# Editing a minibinder against a bacterial antibiotic biosynthesis monooxygenase

Target, a bacterial antibiotic biosynthesis monooxygenase: MDLIVVLTAKDTGNAAVLRELLATQATLSRKEPGCIRFEIFESQTAPGTFIVVERWQSQEALDVHRKAEAITTVYIPKILPLVERTLHVCTVLPGT

Starting minibinder: MSLSERLILAIEFILDVAEKDPEFDGAEGRALKAYFEGELEKLRRGERLSSDDATLTFFYLEFLRRKVAAAANR

Folding the sequences together gives this model.
């Protein structure tokens, strides 16, 4: 299960606090069973934009993640209020 | 009950907990309340939340319910 999440700060002045919150979320998420990849990139061309690249072993692992500590204690209460969010559920193009 | 009506009730519960619990009195708590107030306004205007946003809202409701129940049992 491959996900790309684009998070754009509503106020670019929050970039520093978002870096810290996203680092915490990545640390917690990487410890979860079935987390294969959890990386966060900050755009160098669009201020306040972060790109989260995730891979989960299964739909079941992703379903557990959506109610786990990273989501309930960091993402929803602290990150979501600061950003506009776009989620892409992806498949890897064959041969890439 | 429609999905939107269920979401409205969920968000009303979340906001009620956040108004009463001092944990939410700081800057983060104010931002969280503003976020859910915005979602509530969208729903009351007849807008729909994305499937992902709806799922996250229900999971946060359940998280808060468990947190409230645990505090009551202390």

All structures and effects on binding described here come from a computer model's assessment of the interface, not from measurement.

## Step 1

What does p.Leu32Phe/p.Asp52Leu do to the starting binder?

Result: Predicted affinity falls sharply, and the variant has no reliable bound position. In the starting binder, Leu32 on helix 2 rests against target Pro77, while Asp52 on helix 3 forms salt bridges with target Arg66 and Arg85 and touches Leu87. Leucine cannot pair with those arginines, and phenylalanine may crowd the proline. The start remains the working design.

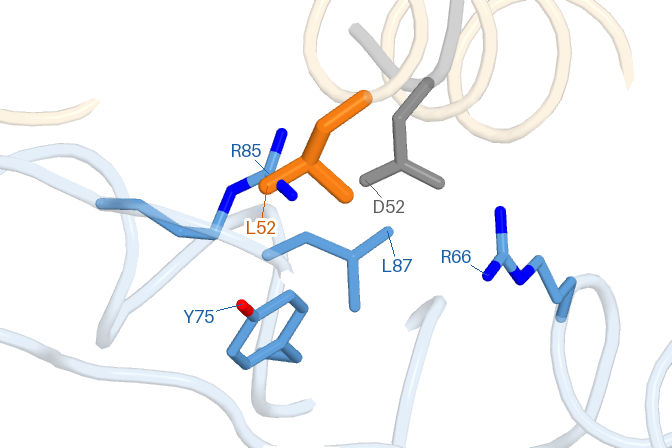
Binder edit p.Asp52Leu overlaid on the earlier pose, with the old side chain gray, the new one orange and target residues, including Arg66, Arg85 and Leu87, blue. Only one of the repeated predictions is pictured each time, with dashes for its possible hydrogen bonds; the text goes by what most predictions agree on, which may be fewer bonds.

## Step 2

How does helix 3 respond to p.Leu56Phe/p.Phe63His?

Result: The pair is predicted to diminish binding greatly. Binder Leu56 normally meets target Ile76, and binder Phe63 covers target Thr72 and Thr73. Extra bulk at 56 or a smaller, more polar ring at 63 could spoil that fit, but the modelled complex is too uncertain to say which.

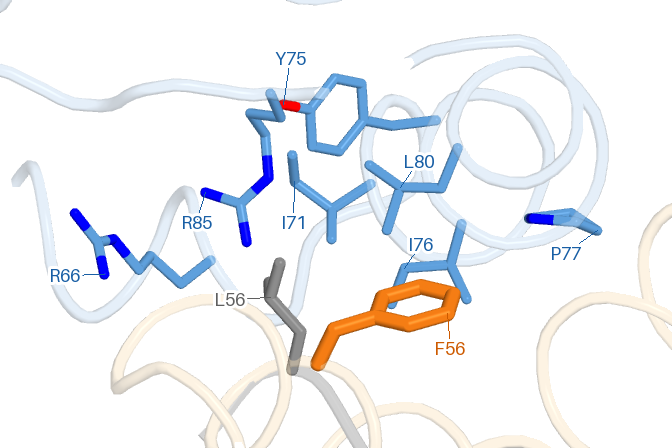
Binder edit p.Leu56Phe on the earlier pose, near target Arg66, Ile76, Leu80 and Arg85.

## Step 3

What happens with p.Leu32Met/p.Phe59Gln/p.Phe63Val?

Result: Predicted affinity decreases steeply, leaving no dependable pose. Helix 3 gives up both the Phe59 ring, which lies along target Arg66 and Lys67, and the Phe63 ring over the target threonines. A more flexible methionine also replaces the leucine at target Pro77. Together these changes may remove too much packing.

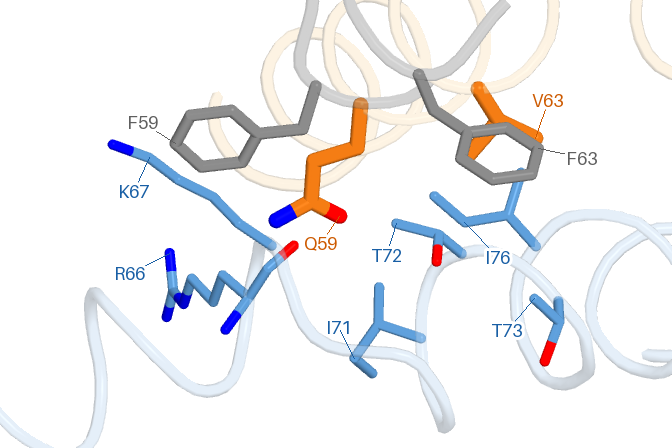
Binder edits p.Phe59Gln/p.Phe63Val with target Arg66, Lys67, Thr72 and Thr73.

## Step 4

How does p.Leu56Phe/p.Phe59Val/p.Phe63Tyr fare?

Result: It is expected to reduce affinity severely, and the binder cannot be placed with confidence. The edits reshape the face of helix 3 that meets target Ile76, Arg66, Lys67, Thr72 and Thr73. Binder Phe56 also appears in step 2, which makes it a suspect, although neither step isolates it.

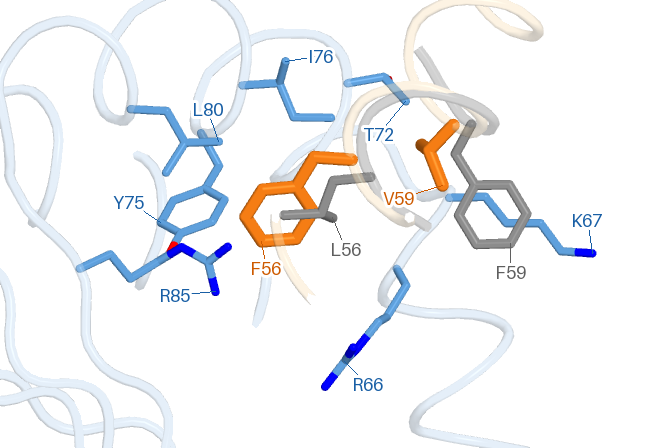
Binder edits p.Leu56Phe/p.Phe59Val on the earlier pose, beside target Arg66, Lys67, Ile76 and Arg85.

## Step 5

What follows from changing charges with p.Glu28Asn/p.Asp52Lys?

Result: Predicted affinity falls far below that of the working design, with no trustworthy pose. Neutral asparagine cannot keep the salt bridge from binder Glu28 to target Lys78. Lysine at 52 would bring positive charge toward target Arg66 and Arg85, plausibly turning attraction into repulsion.

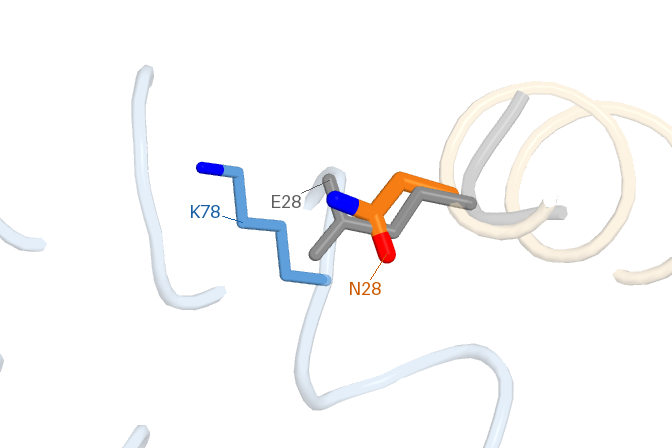
Binder edit p.Glu28Asn on the earlier pose, next to target Lys78.

## Step 6

What is the effect of p.Glu28Gln/p.Phe36Met on helix 2?

Result: These edits are predicted to diminish binding heavily, and the binder's placement becomes uncertain. Glutamine resembles glutamate but lacks the charge that pairs with target Lys78. Methionine stays hydrophobic but lacks the ring that leans on target Ile76. Either loss could matter.

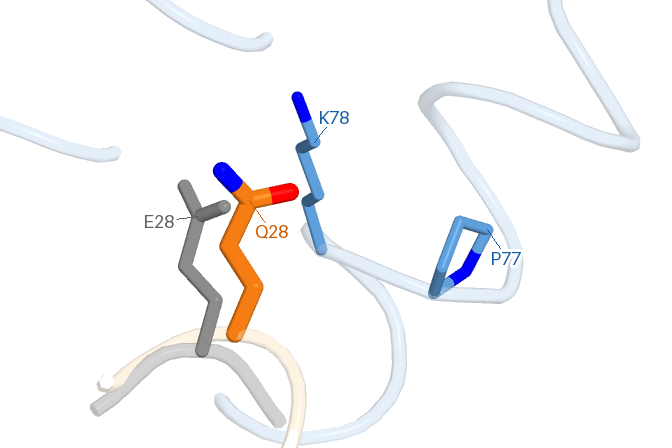
Binder edit p.Glu28Gln on the earlier pose, with target Pro77 and Lys78.

## Step 7

Where does p.Glu39Gln/p.Asp52Glu/p.Phe59Val lead?

Result: Predicted affinity rises sharply, and this variant becomes the working design. Binder Val59 keeps the contacts with target Arg66 and Lys67 and adds Ile76, so a compact, branched side chain may sit well here. Binder Glu52 still touches target Leu87 but loses aspartate's salt bridges, and position 39 makes no lasting contact before or after.

The contacts explain the gain only partly, and no single edit can take the credit. Val59 also appears in step 4, with different companions and the opposite outcome.

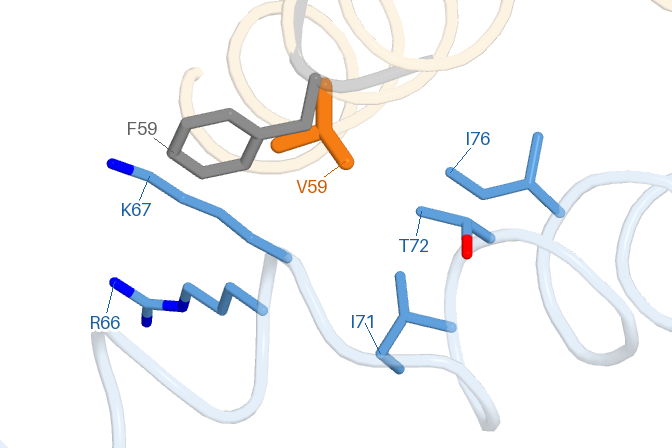
Binder edit p.Phe59Val among target Arg66, Lys67, Ile71, Thr72 and Ile76.

## Step 8

What does p.Leu3Glu/p.Leu56His/p.Val59Ile change?

Result: Predicted affinity holds about steady, so the working design stays. Binder His56 keeps target Ile76, reaches Leu80 and hydrogen-bonds to Arg85. Binder Ile59 has the same partners as valine, and position 3 on helix 1 has no steady partner. Elsewhere, binder Phe36 loses touch with target Ile76, perhaps offsetting the additions.

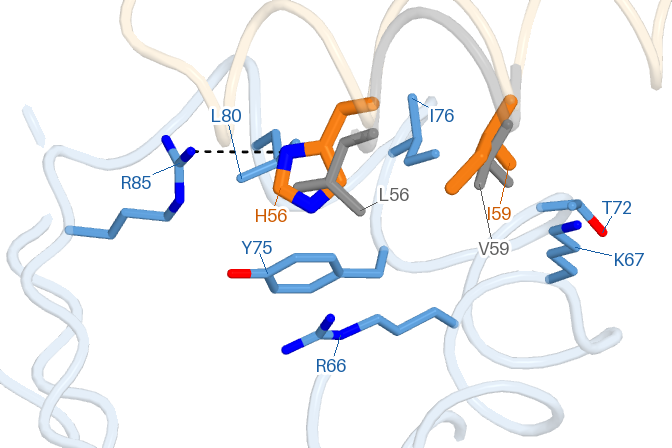
Binder edits p.Leu56His/p.Val59Ile with target Arg66, Lys67, Ile76, Leu80 and Arg85.

## Step 9

How does the interface take p.Leu32Ile/p.Asp53Leu/p.Tyr60Met?

Result: Predicted affinity decreases greatly. In the working design, Leu32 spans target Pro77 and Pro81, whereas isoleucine reaches only Pro77. Binder Leu53 lies against target Arg85 without aspartate's salt bridge. Binder Met60 retains target Ile76 but loses tyrosine's contact with Pro77. Each edit gives something up, so the cost may be shared.

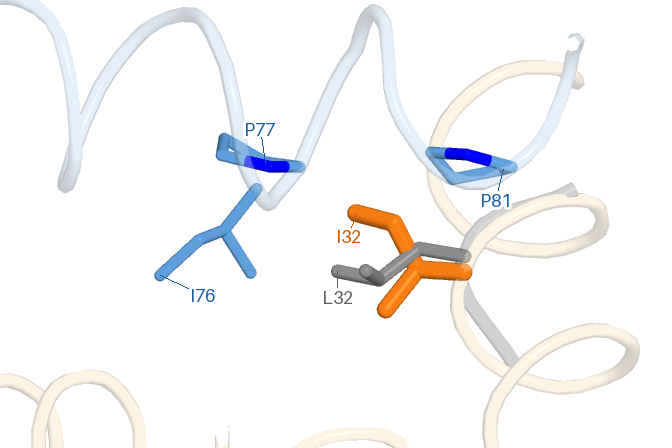
Binder edit p.Leu32Ile beside target Ile76, Pro77 and Pro81.

## Step 10

What comes of p.Leu32Pro/p.Tyr60Phe?

Result: The combination is expected to reduce affinity by a wide margin. Binder Phe60 preserves the contacts with target Ile76 and Pro77. However, binder Pro32 misses target Pro81, and binder Glu28 parts from target Lys78. Proline lacks the backbone hydrogen that helps hold a helix together, so distortion of helix 2 is a reasonable guess.

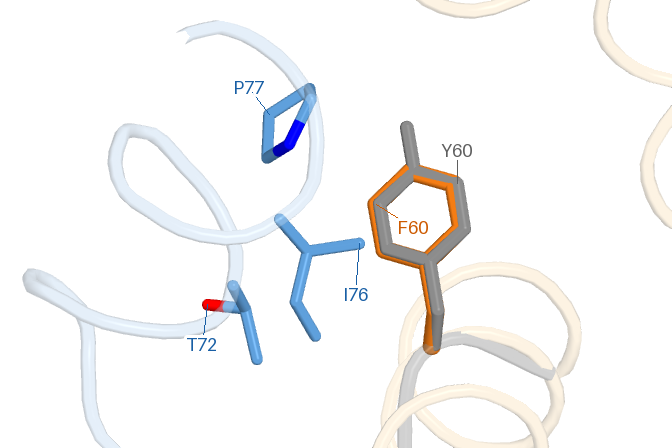
Binder edit p.Tyr60Phe with target Thr72, Ile76 and Pro77.

## Step 11

How does p.Glu28Trp/p.Ala31Glu compare with the working design?

Result: Predicted affinity falls. Binder Trp28 keeps target Lys78 and extends to Val17, Leu21 and Leu82. Binder Glu31 meets target Leu82, where alanine only grazes Pro81. The wider contact does not explain the decline, though removing an acid near a lysine and placing one against a leucine could both be unfavorable.

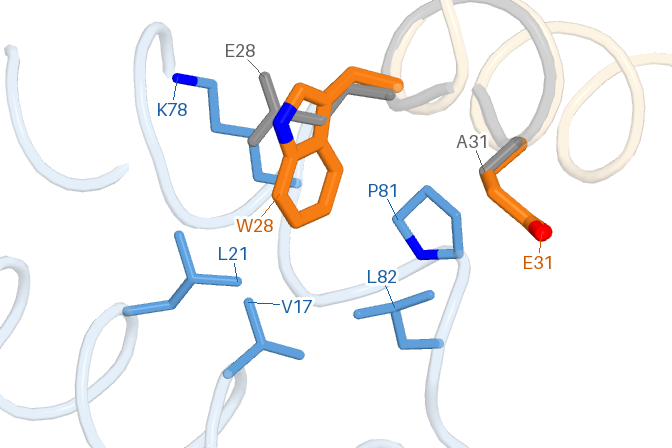
Binder edits p.Glu28Trp/p.Ala31Glu with target Val17, Leu21, Lys78, Pro81 and Leu82.

## Step 12

What does p.Glu19Asp/p.Ser51Pro/p.Phe63Tyr do?

Result: Predicted affinity is essentially unchanged, and the edits are not kept. Binder positions 19, on helix 1, and 51, on helix 3, make no persistent contact with the target. Binder Tyr63 covers target Thr72 and Thr73 just as phenylalanine does, suggesting that either ring fits.

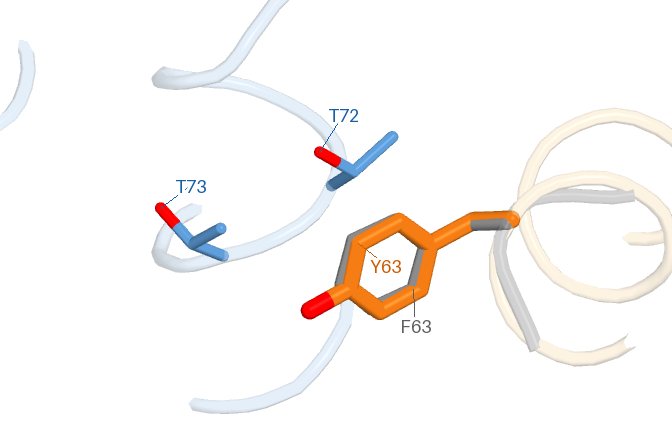
Binder edit p.Phe63Tyr next to target Thr72 and Thr73.

## Step 13

What if p.Leu32Trp/p.Tyr35Ala redistributes bulk along helix 2?

Result: This is predicted to diminish binding drastically, and no convincing complex emerges. Alanine is probably too short to replace binder Tyr35 against target Leu80 and Pro81. Tryptophan, meanwhile, may be too large for leucine's place by target Pro77 and Pro81.

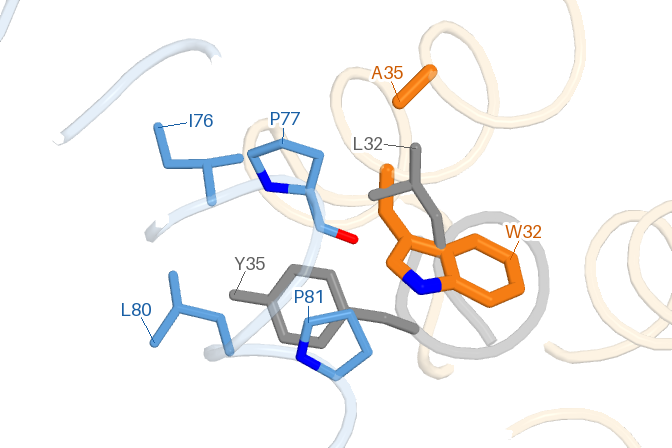
Binder edits p.Leu32Trp/p.Tyr35Ala with target Ile76, Pro77, Leu80 and Pro81.

## Step 14

How does p.Glu28Lys/p.Tyr35Trp/p.Phe36Met turn out?

Result: Predicted affinity falls steeply. Binder Lys28 would face the like charge of target Lys78, and binder Trp35 would need more room at target Leu80 and Pro81. Binder position 36 also loses its ring beside target Ile76. Without a reliable pose, these remain possible explanations.

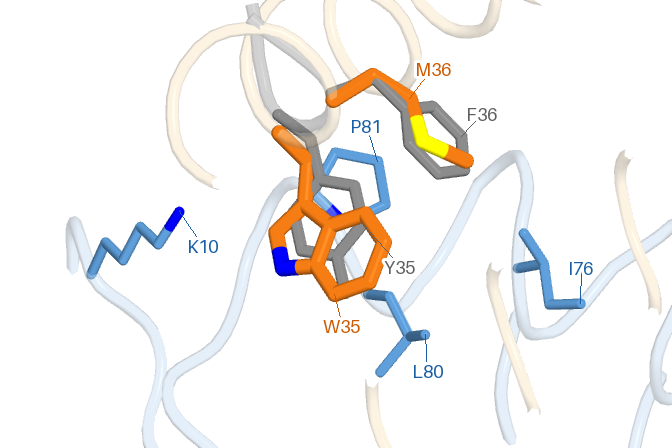
Binder edits p.Tyr35Trp/p.Phe36Met on the earlier pose, near target Lys10, Ile76, Leu80 and Pro81.

## Step 15

What happens on helix 3 with p.Leu56Asp/p.Phe63Tyr?

Result: The pair is expected to enhance affinity, and both edits join the working design. Binder Asp56 retains target Ile76, adds Leu80 and forms salt bridges with Arg66 and Arg85. Binder Tyr63 stays on target Thr72 and Thr73, while the unedited binder Thr55 now touches target Arg66.

An acid at 56 restores the charge pairing that position 52 gives up in step 7. That is a plausible reason for the gain, though neither edit is tested alone.

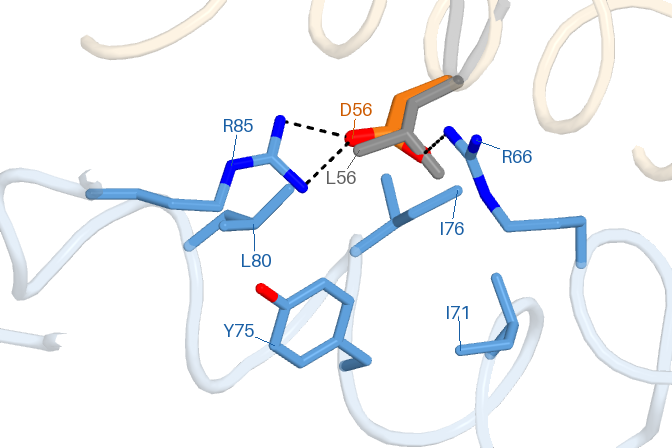
Binder edit p.Leu56Asp among target Arg66, Ile76, Leu80 and Arg85.

## Step 16

What is the effect of p.Leu32Val/p.Asp56Ser?

Result: Predicted affinity decreases sharply, and the bound arrangement is no longer well defined. Serine cannot form the salt bridges from binder position 56 to target Arg66 and Arg85. Valine is shorter than leucine and may fail to span target Pro77 and Pro81.

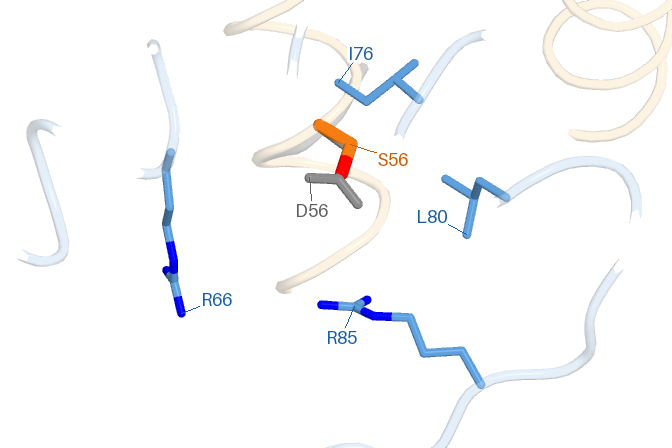
Binder edit p.Asp56Ser with target Arg66, Ile76, Leu80 and Arg85.

## Step 17

How does the binder respond to p.Glu52Lys/p.Asp53Ile/p.Tyr63Arg?

Result: The edits are expected to reduce affinity greatly, with no credible pose, so the working design stands. There, binder Glu52 touches target Leu87 and has a backbone hydrogen bond with Arg66, binder Asp53 pairs with target Arg85, and binder Tyr63 covers the target threonines. Removing acids and adding positive charges probably suits this basic surface poorly.

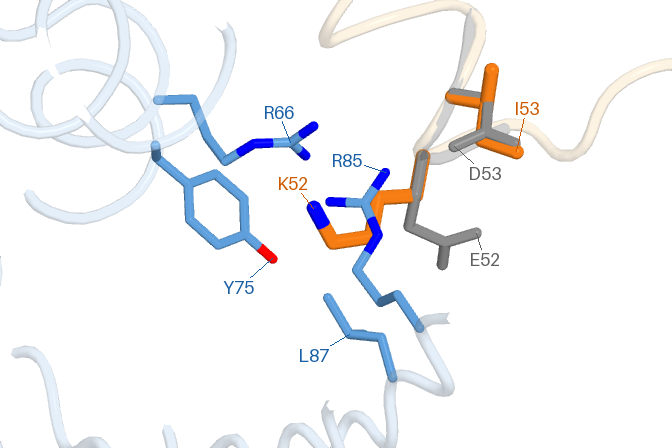
Binder edits p.Glu52Lys/p.Asp53Ile on the earlier pose, near target Arg66, Arg85 and Leu87.

## The final design and what the target wants

The best design in the series is that of step 15, with predicted affinity far above the start. It carries p.Glu39Gln/p.Asp52Glu/p.Leu56Asp/p.Phe59Val/p.Phe63Tyr.

Final minibinder: MSLSERLILAIEFILDVAEKDPEFDGAEGRALKAYFEGQLEKLRRGERLSSEDATDTFVYLEYLRRKVAAAANR

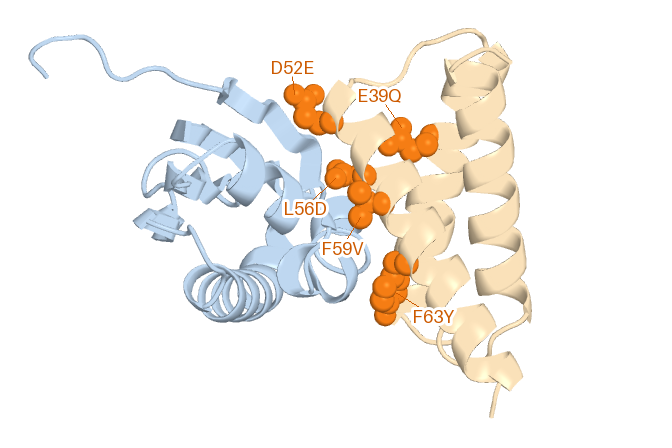
The whole final complex, with the target pale blue, the binder pale orange and side chains that differ from the start as orange spheres.

The predictions favor a binder that offers acids to the target's basic residues and well-fitted nonpolar surfaces to target Ile76, Pro77, Leu80 and Pro81. Because every step combines edits, preferences at individual positions are inferences.

On binder helix 3, they favor Asp53 facing target Arg85 and Asp56 pairing with target Arg66 and Arg85. Binder Glu52 and Thr55 add support around target Arg66. Further along, the preferred binder residues are valine or isoleucine at 59 against target Arg66, Lys67 and Ile76, tyrosine at 60 against target Ile76 and Pro77, and tyrosine or phenylalanine at 63 over target Thr72 and Thr73.

On binder helix 2, they favor Glu28 beside target Lys78, Leu32 across target Pro77 and Pro81, and Tyr35 on target Leu80 and Pro81. Binder Phe36 is retained, although it is not among the final contacts.

The predictions argue against positive charge at binder positions 28 and 52, loss of the acids at 53 and 56, and phenylalanine at 56. Every variant that replaces binder Leu32 or Tyr35 also has much lower predicted affinity. Extra contact alone is not enough: the favored designs match both the charge and the shape of the target surface.